The target was the human UPF0538 protein C2orf76.

Target sequence: MAPGEVTITVRLIRSFEHRNFKPVVYHGVNLDQTVKEFIVFLKQDIPLRTNLPPPFRNYKYDALKIIHQAHKSKTNELVLSLEDDERLLLKEDSTLKAAGIASETEIAFFCEEDYKNYKANPISSW

Starting antibody Fv, with heavy (HC) and light (LC) chains each numbered sequentially: VH: QVQLVQSGAEVKKPGASVKVSCKAFGYTLTYYHIHWVRQAPGQGLEWVGWIIPEEGITNYAQKFQGRVTMTRDTSISTAYMELSRLRSDDTAVYYCARLAIFALTLPIWGQGTMVTVSS VL: DIQMTQSPSSVSASVGDRVTIACRASESVETFLNWYQQRPGKAPQLLIYAASRLHSGVPSRFSGSGSGTDFTLTINSLQPEDFATYYCQQALKLPYTFGGGTKLEIK

All structures and binding outcomes here are predictions, with no experimental measurements behind them.

## Round 1: HC Y31Q

Introduced into the starting binder, HC Y31Q was a setback for predicted binding. The tyrosine in CDR-H1 had rested against target M1 and H27, whereas glutamine reached only H27. Nearby, HC H33 lost its hydrogen bond to target D45, so removing the ring may have unsettled the loop as well. The tyrosine stayed.

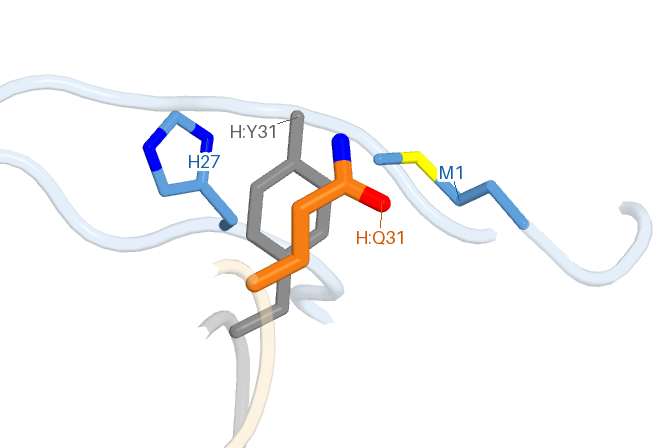
HC Y31Q beside target M1 and H27, with the old side chain gray, the new one orange and target residues blue. Here and below, any dashes link polar atoms that lie close in one sampled model; the text goes by what most predictions agree on, which may be fewer bonds.

## Round 2: LC L92Y

LC L92Y appeared to have no effect on modelled binding. Like leucine, tyrosine at this CDR-L3 position leaned on target V40 and hydrogen-bonded to target Q44 through its backbone. The larger ring seemed to fit without adding anything, and the swap was dropped.

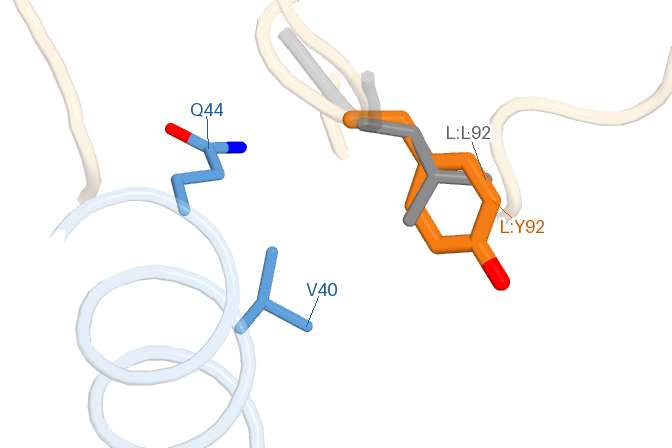
LC L92Y with target V40 and Q44.

## Round 3: LC E30D

After LC E30D, the binder was predicted to hold the target about as tightly as the running best did. Aspartate is one carbon shorter than glutamate, yet it preserved the salt bridge from CDR-L1 to target K36. Either acid apparently had enough reach, and glutamate remained.

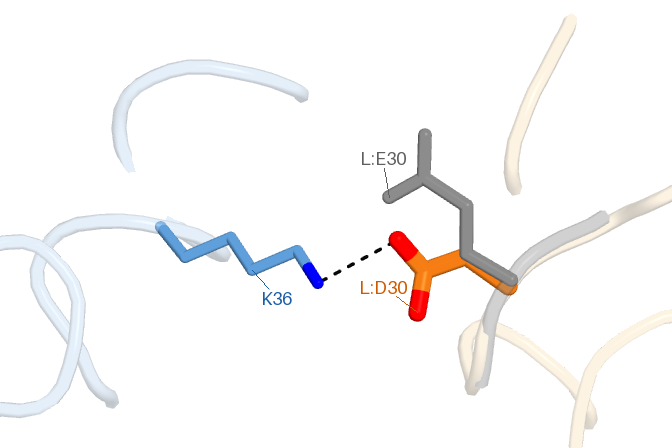
LC E30D with target K36.

## Round 4: HC L104N

Variant HC L104N behaved as an improved binder in the predictions. Leucine in CDR-H3 had pressed against target V40 and F41, which the smaller, polar asparagine hardly reached.

The gains came from its neighbors. HC I101 picked up a contact with target V29 and a backbone-to-backbone hydrogen bond with target N30, while HC A103 settled against target E37. Removing leucine plausibly let the loop seat better, outweighing the lost hydrophobic contact. This variant became the running best.

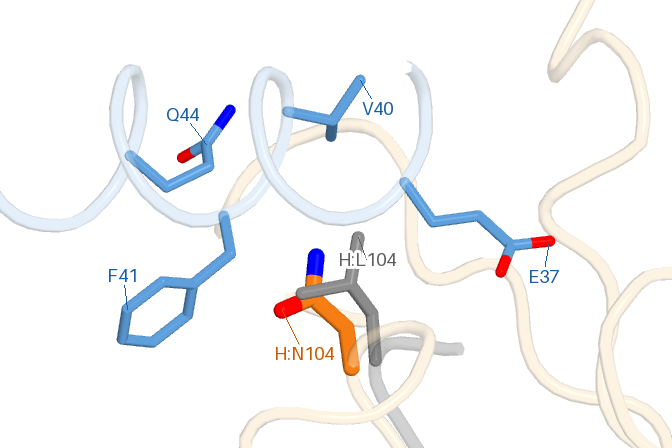
HC L104N with target E37, V40, F41 and Q44.

## Round 5: HC I57S

For predicted binding, HC I57S was beneficial. Isoleucine in CDR-H2 had lain against target R49. Serine instead formed hydrogen bonds with target T50 and the backbone of target L48, suggesting that a small hydroxyl group suited this turn out of the helix better than a greasy branch. Elsewhere, the backbone of HC A103 gained a hydrogen bond to target Q33. The swap joined HC L104N in the running best.

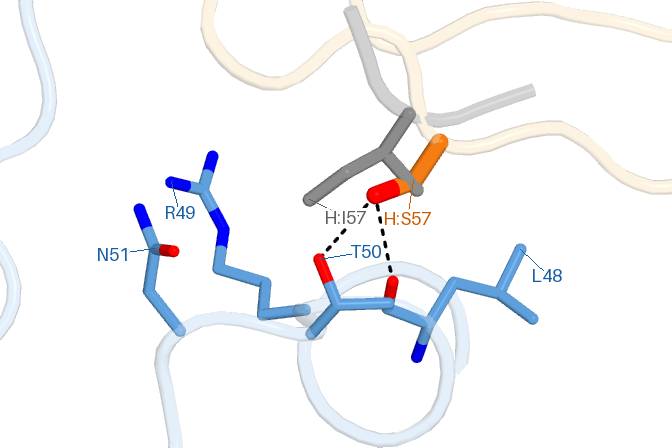
HC I57S with target L48, R49, T50 and N51.

## Round 6: HC A103N

Introduced into this binder, HC A103N set computed binding back. Alanine in CDR-H3 had touched target E37 while its backbone bonded to target Q33. Asparagine added a hydrogen bond to E37 but gave up the one to Q33, and the backbone of LC A91 lost its bond to target Q44. The larger side chain may have nudged the loop out of place, and alanine was retained.

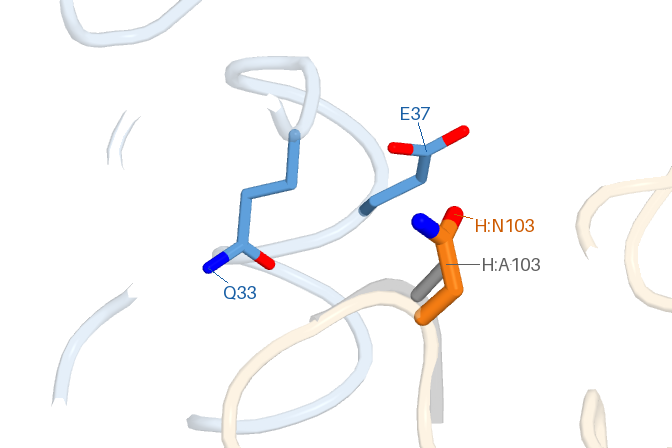
HC A103N with target Q33 and E37.

## Round 7: LC K93V

LC K93V appeared to leave predicted binding unchanged. Lysine and valine alike only grazed target Q44 from CDR-L3, and no other contacts shifted. With so little contact, neither charge nor shape seemed to matter. The swap was not kept.

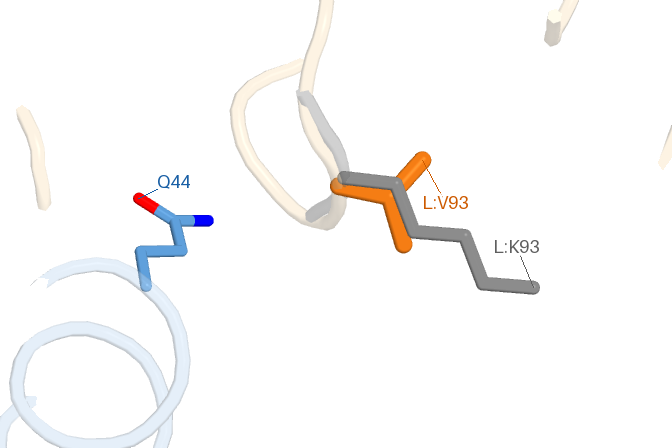
LC K93V with target Q44.

## Round 8: LC F32I + LC K93T + LC Y96W

After LC F32I + LC K93T + LC Y96W, the binder was expected to grip about as tightly as the running best. In CDR-L1, phenylalanine had spanned target K36, E37 and V40, but isoleucine met only V40. In CDR-L3, threonine stayed at the margin, and tryptophan kept tyrosine's hydrogen bond to target Q44 without its close packing.

New contacts, including a hydrogen bond from LC R53 to the backbone of target D32, may have offset those losses. The individual effects could not be separated, and none of the swaps was carried forward.

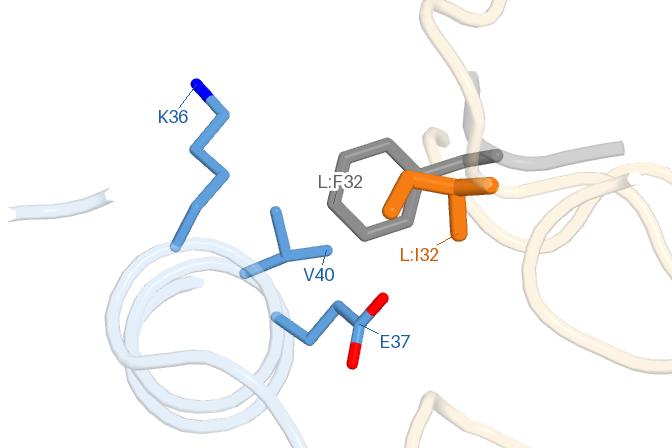
LC F32I with target K36, E37 and V40.

## Round 9: HC A103H

Variant HC A103H was modelled as a compromised binder. Histidine made the same trade as asparagine, gaining a hydrogen bond to target E37 and losing alanine's backbone bond to target Q33. That shared result suggested the position needed a small residue to keep its backbone in place. Alanine stayed.

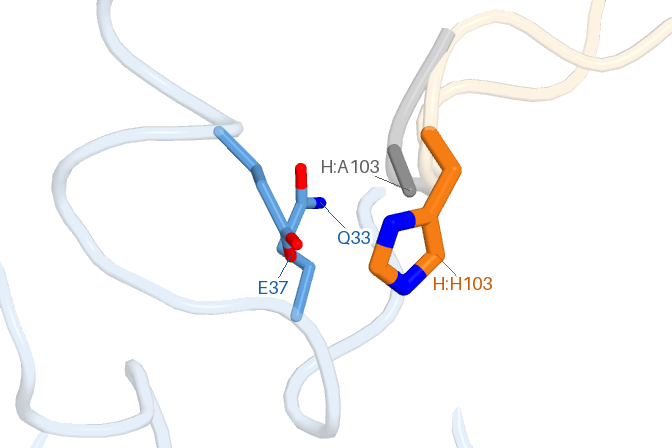
HC A103H with target Q33 and E37.

## Round 10: LC F32K

For predicted binding, LC F32K was severely detrimental. Phenylalanine had covered K36, E37 and V40 on the target helix, but the lysine variant could not be placed reliably, leaving no new contacts to inspect. One possibility is that lysine removed the hydrophobic cover on V40, which isoleucine had preserved, while bringing a positive charge near K36. The swap was discarded.

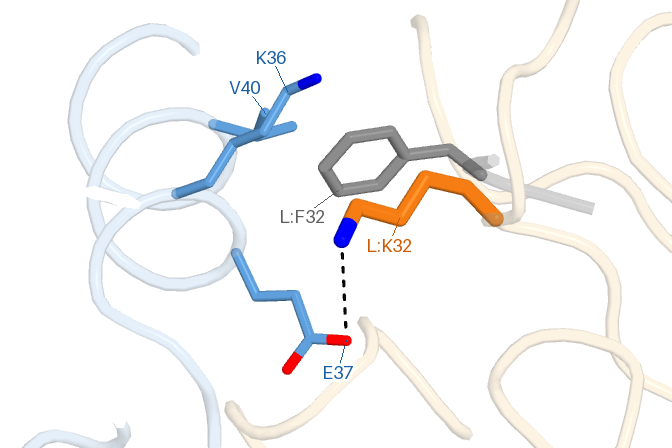
LC F32K with target K36, E37 and V40.

## Round 11: HC I52Y

Added to the running best, HC I52Y was a setback for modelled binding. Isoleucine in CDR-H2 had nestled against target L48 and R49, while tyrosine contacted only R49. The salt bridge to R49 passed from HC E54 to HC E55, and HC S57 lost its hydrogen bond to target T50. The ring probably disturbed a well-fitted loop, and isoleucine remained.

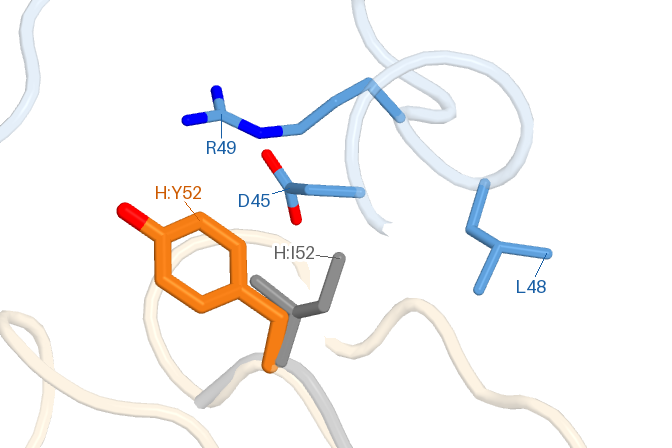
HC I52Y with target D45, L48 and R49.

## Round 12: HC I52R + LC L94D + LC Y96Q

HC I52R + LC L94D + LC Y96Q appeared to impair predicted binding greatly. Arginine formed a salt bridge with target D45, but it lost isoleucine's contact with target L48 and sat near the like-charged target R49. HC H33 also lost its packing against target F41 and D45.

In CDR-L3, leucine and tyrosine had both engaged target Q44, which their replacements scarcely reached. Repulsion and lost packing could both have contributed, so no single swap could be blamed. All were dropped.

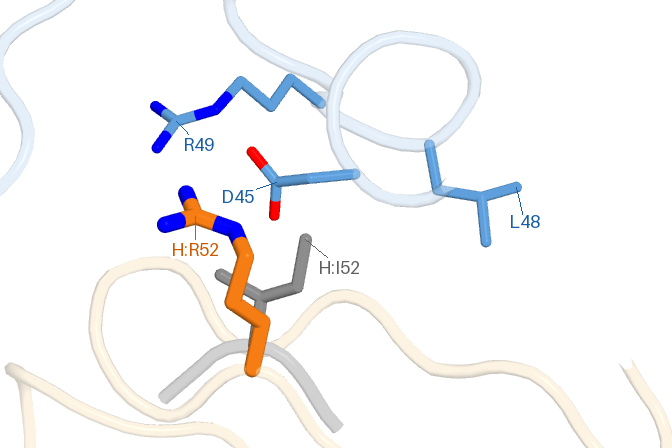
HC I52R with target D45, L48 and R49.

## Round 13: HC T58A + HC F102L + LC E30D

After HC T58A + HC F102L + LC E30D, the binder was predicted to hold on slightly more tightly than the running best. HC position 58, in CDR-H2, still only brushed target L48. Leucine in CDR-H3 took over phenylalanine's contacts with target N30, D32 and Q33, and LC D30 maintained the salt bridge to target K36.

Elsewhere, HC S57 drew against target L48 and LC R53 bonded to the backbone of target D32, while LC A91 lost its backbone bond to target Q44. These contacts did not tie the small gain to any one swap, although LC E30D alone had been neutral in an earlier background. All three entered the running best.

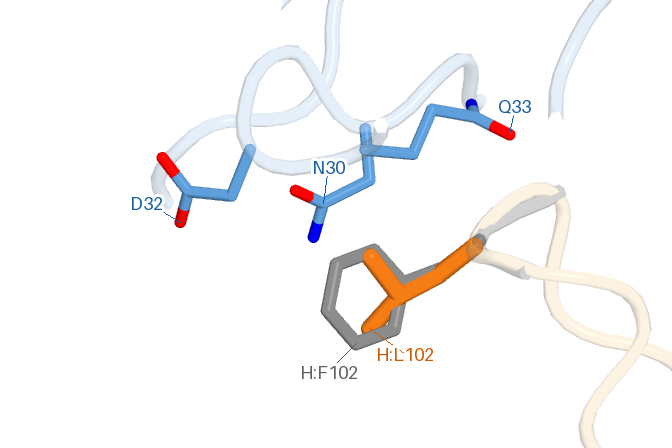
HC F102L with target N30, D32 and Q33.

## Round 14: HC H33K

Variant HC H33K behaved as a weaker binder in the calculations. Histidine in CDR-H1 had sat against target F41 and D45, hydrogen-bonding to the latter. Lysine made a salt bridge with D45 but lost F41, and HC W50 and HC I52 slipped from target Q44 and R49, respectively. A charge pair apparently could not replace a ring that served both aromatic and acidic partners. Histidine was kept.

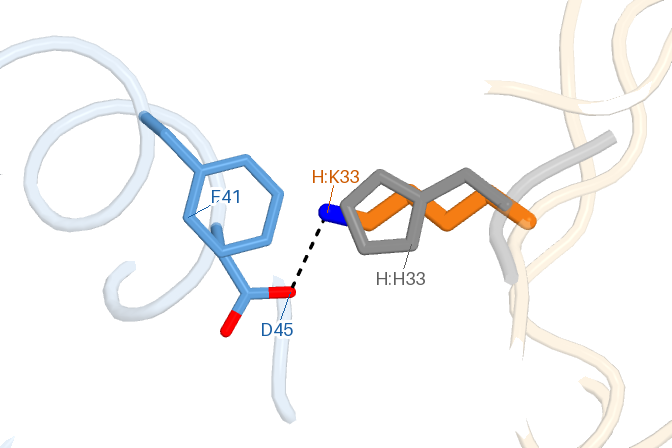
HC H33K with target F41 and D45.

## Round 15: LC K93V

For computed binding, LC K93V was neutral in the updated background too. Both side chains again had little to do with target Q44. A hydrogen bond appeared between HC E55 and target N51 without evident benefit, and the running best stood.

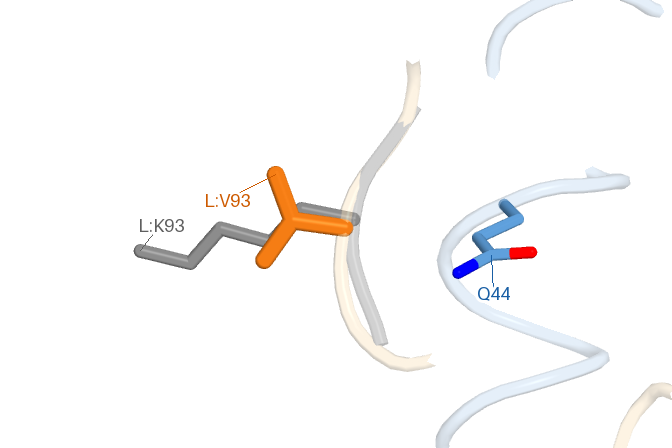
LC K93V with target Q44.

## The best design

The best variant came from round 13 and carried HC I57S + HC T58A + HC F102L + HC L104N + LC E30D. Its predicted binding was far better than that of the start.

Final sequence: VH: QVQLVQSGAEVKKPGASVKVSCKAFGYTLTYYHIHWVRQAPGQGLEWVGWIIPEEGSANYAQKFQGRVTMTRDTSISTAYMELSRLRSDDTAVYYCARLAILANTLPIWGQGTMVTVSS VL: DIQMTQSPSSVSASVGDRVTIACRASESVDTFLNWYQQRPGKAPQLLIYAASRLHSGVPSRFSGSGSGTDFTLTINSLQPEDFATYYCQQALKLPYTFGGGTKLEIK

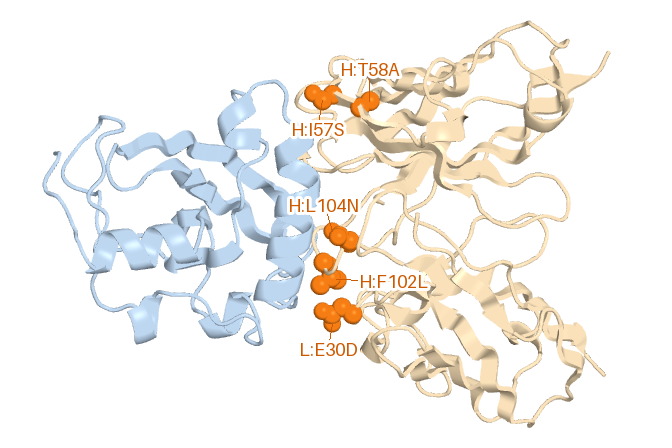
The whole final complex, with the target pale blue, the binder pale orange and side chains that differ from the start as orange spheres.

## What this target wants

Along the target helix from K36 to L48, the predictions favored hydrophobic contact with well-placed polar partners. That meant histidine at HC 33 for target F41 and D45, a hydrophobic side chain such as phenylalanine at LC 32 for target V40, and either acid at LC 30 for target K36. Target Q44 was held by LC L94, LC Y96 and the backbone of LC L92, while LC 93 tolerated change.

To one side, the predictions favored tyrosine at HC 31 and a CDR-H3 whose backbone could reach target N30 and Q33, with HC I101 well packed, alanine at HC 103 and asparagine rather than leucine at HC 104. To the other, around target L48 to T50, they favored isoleucine at HC 52 and a small hydrogen-bonding residue at HC 57.

They argued against extra bulk at HC 52 or HC 103 and against lysine at HC 33 or LC 32. A new hydrogen bond or salt bridge was often a poor trade when it displaced existing packing or a backbone bond.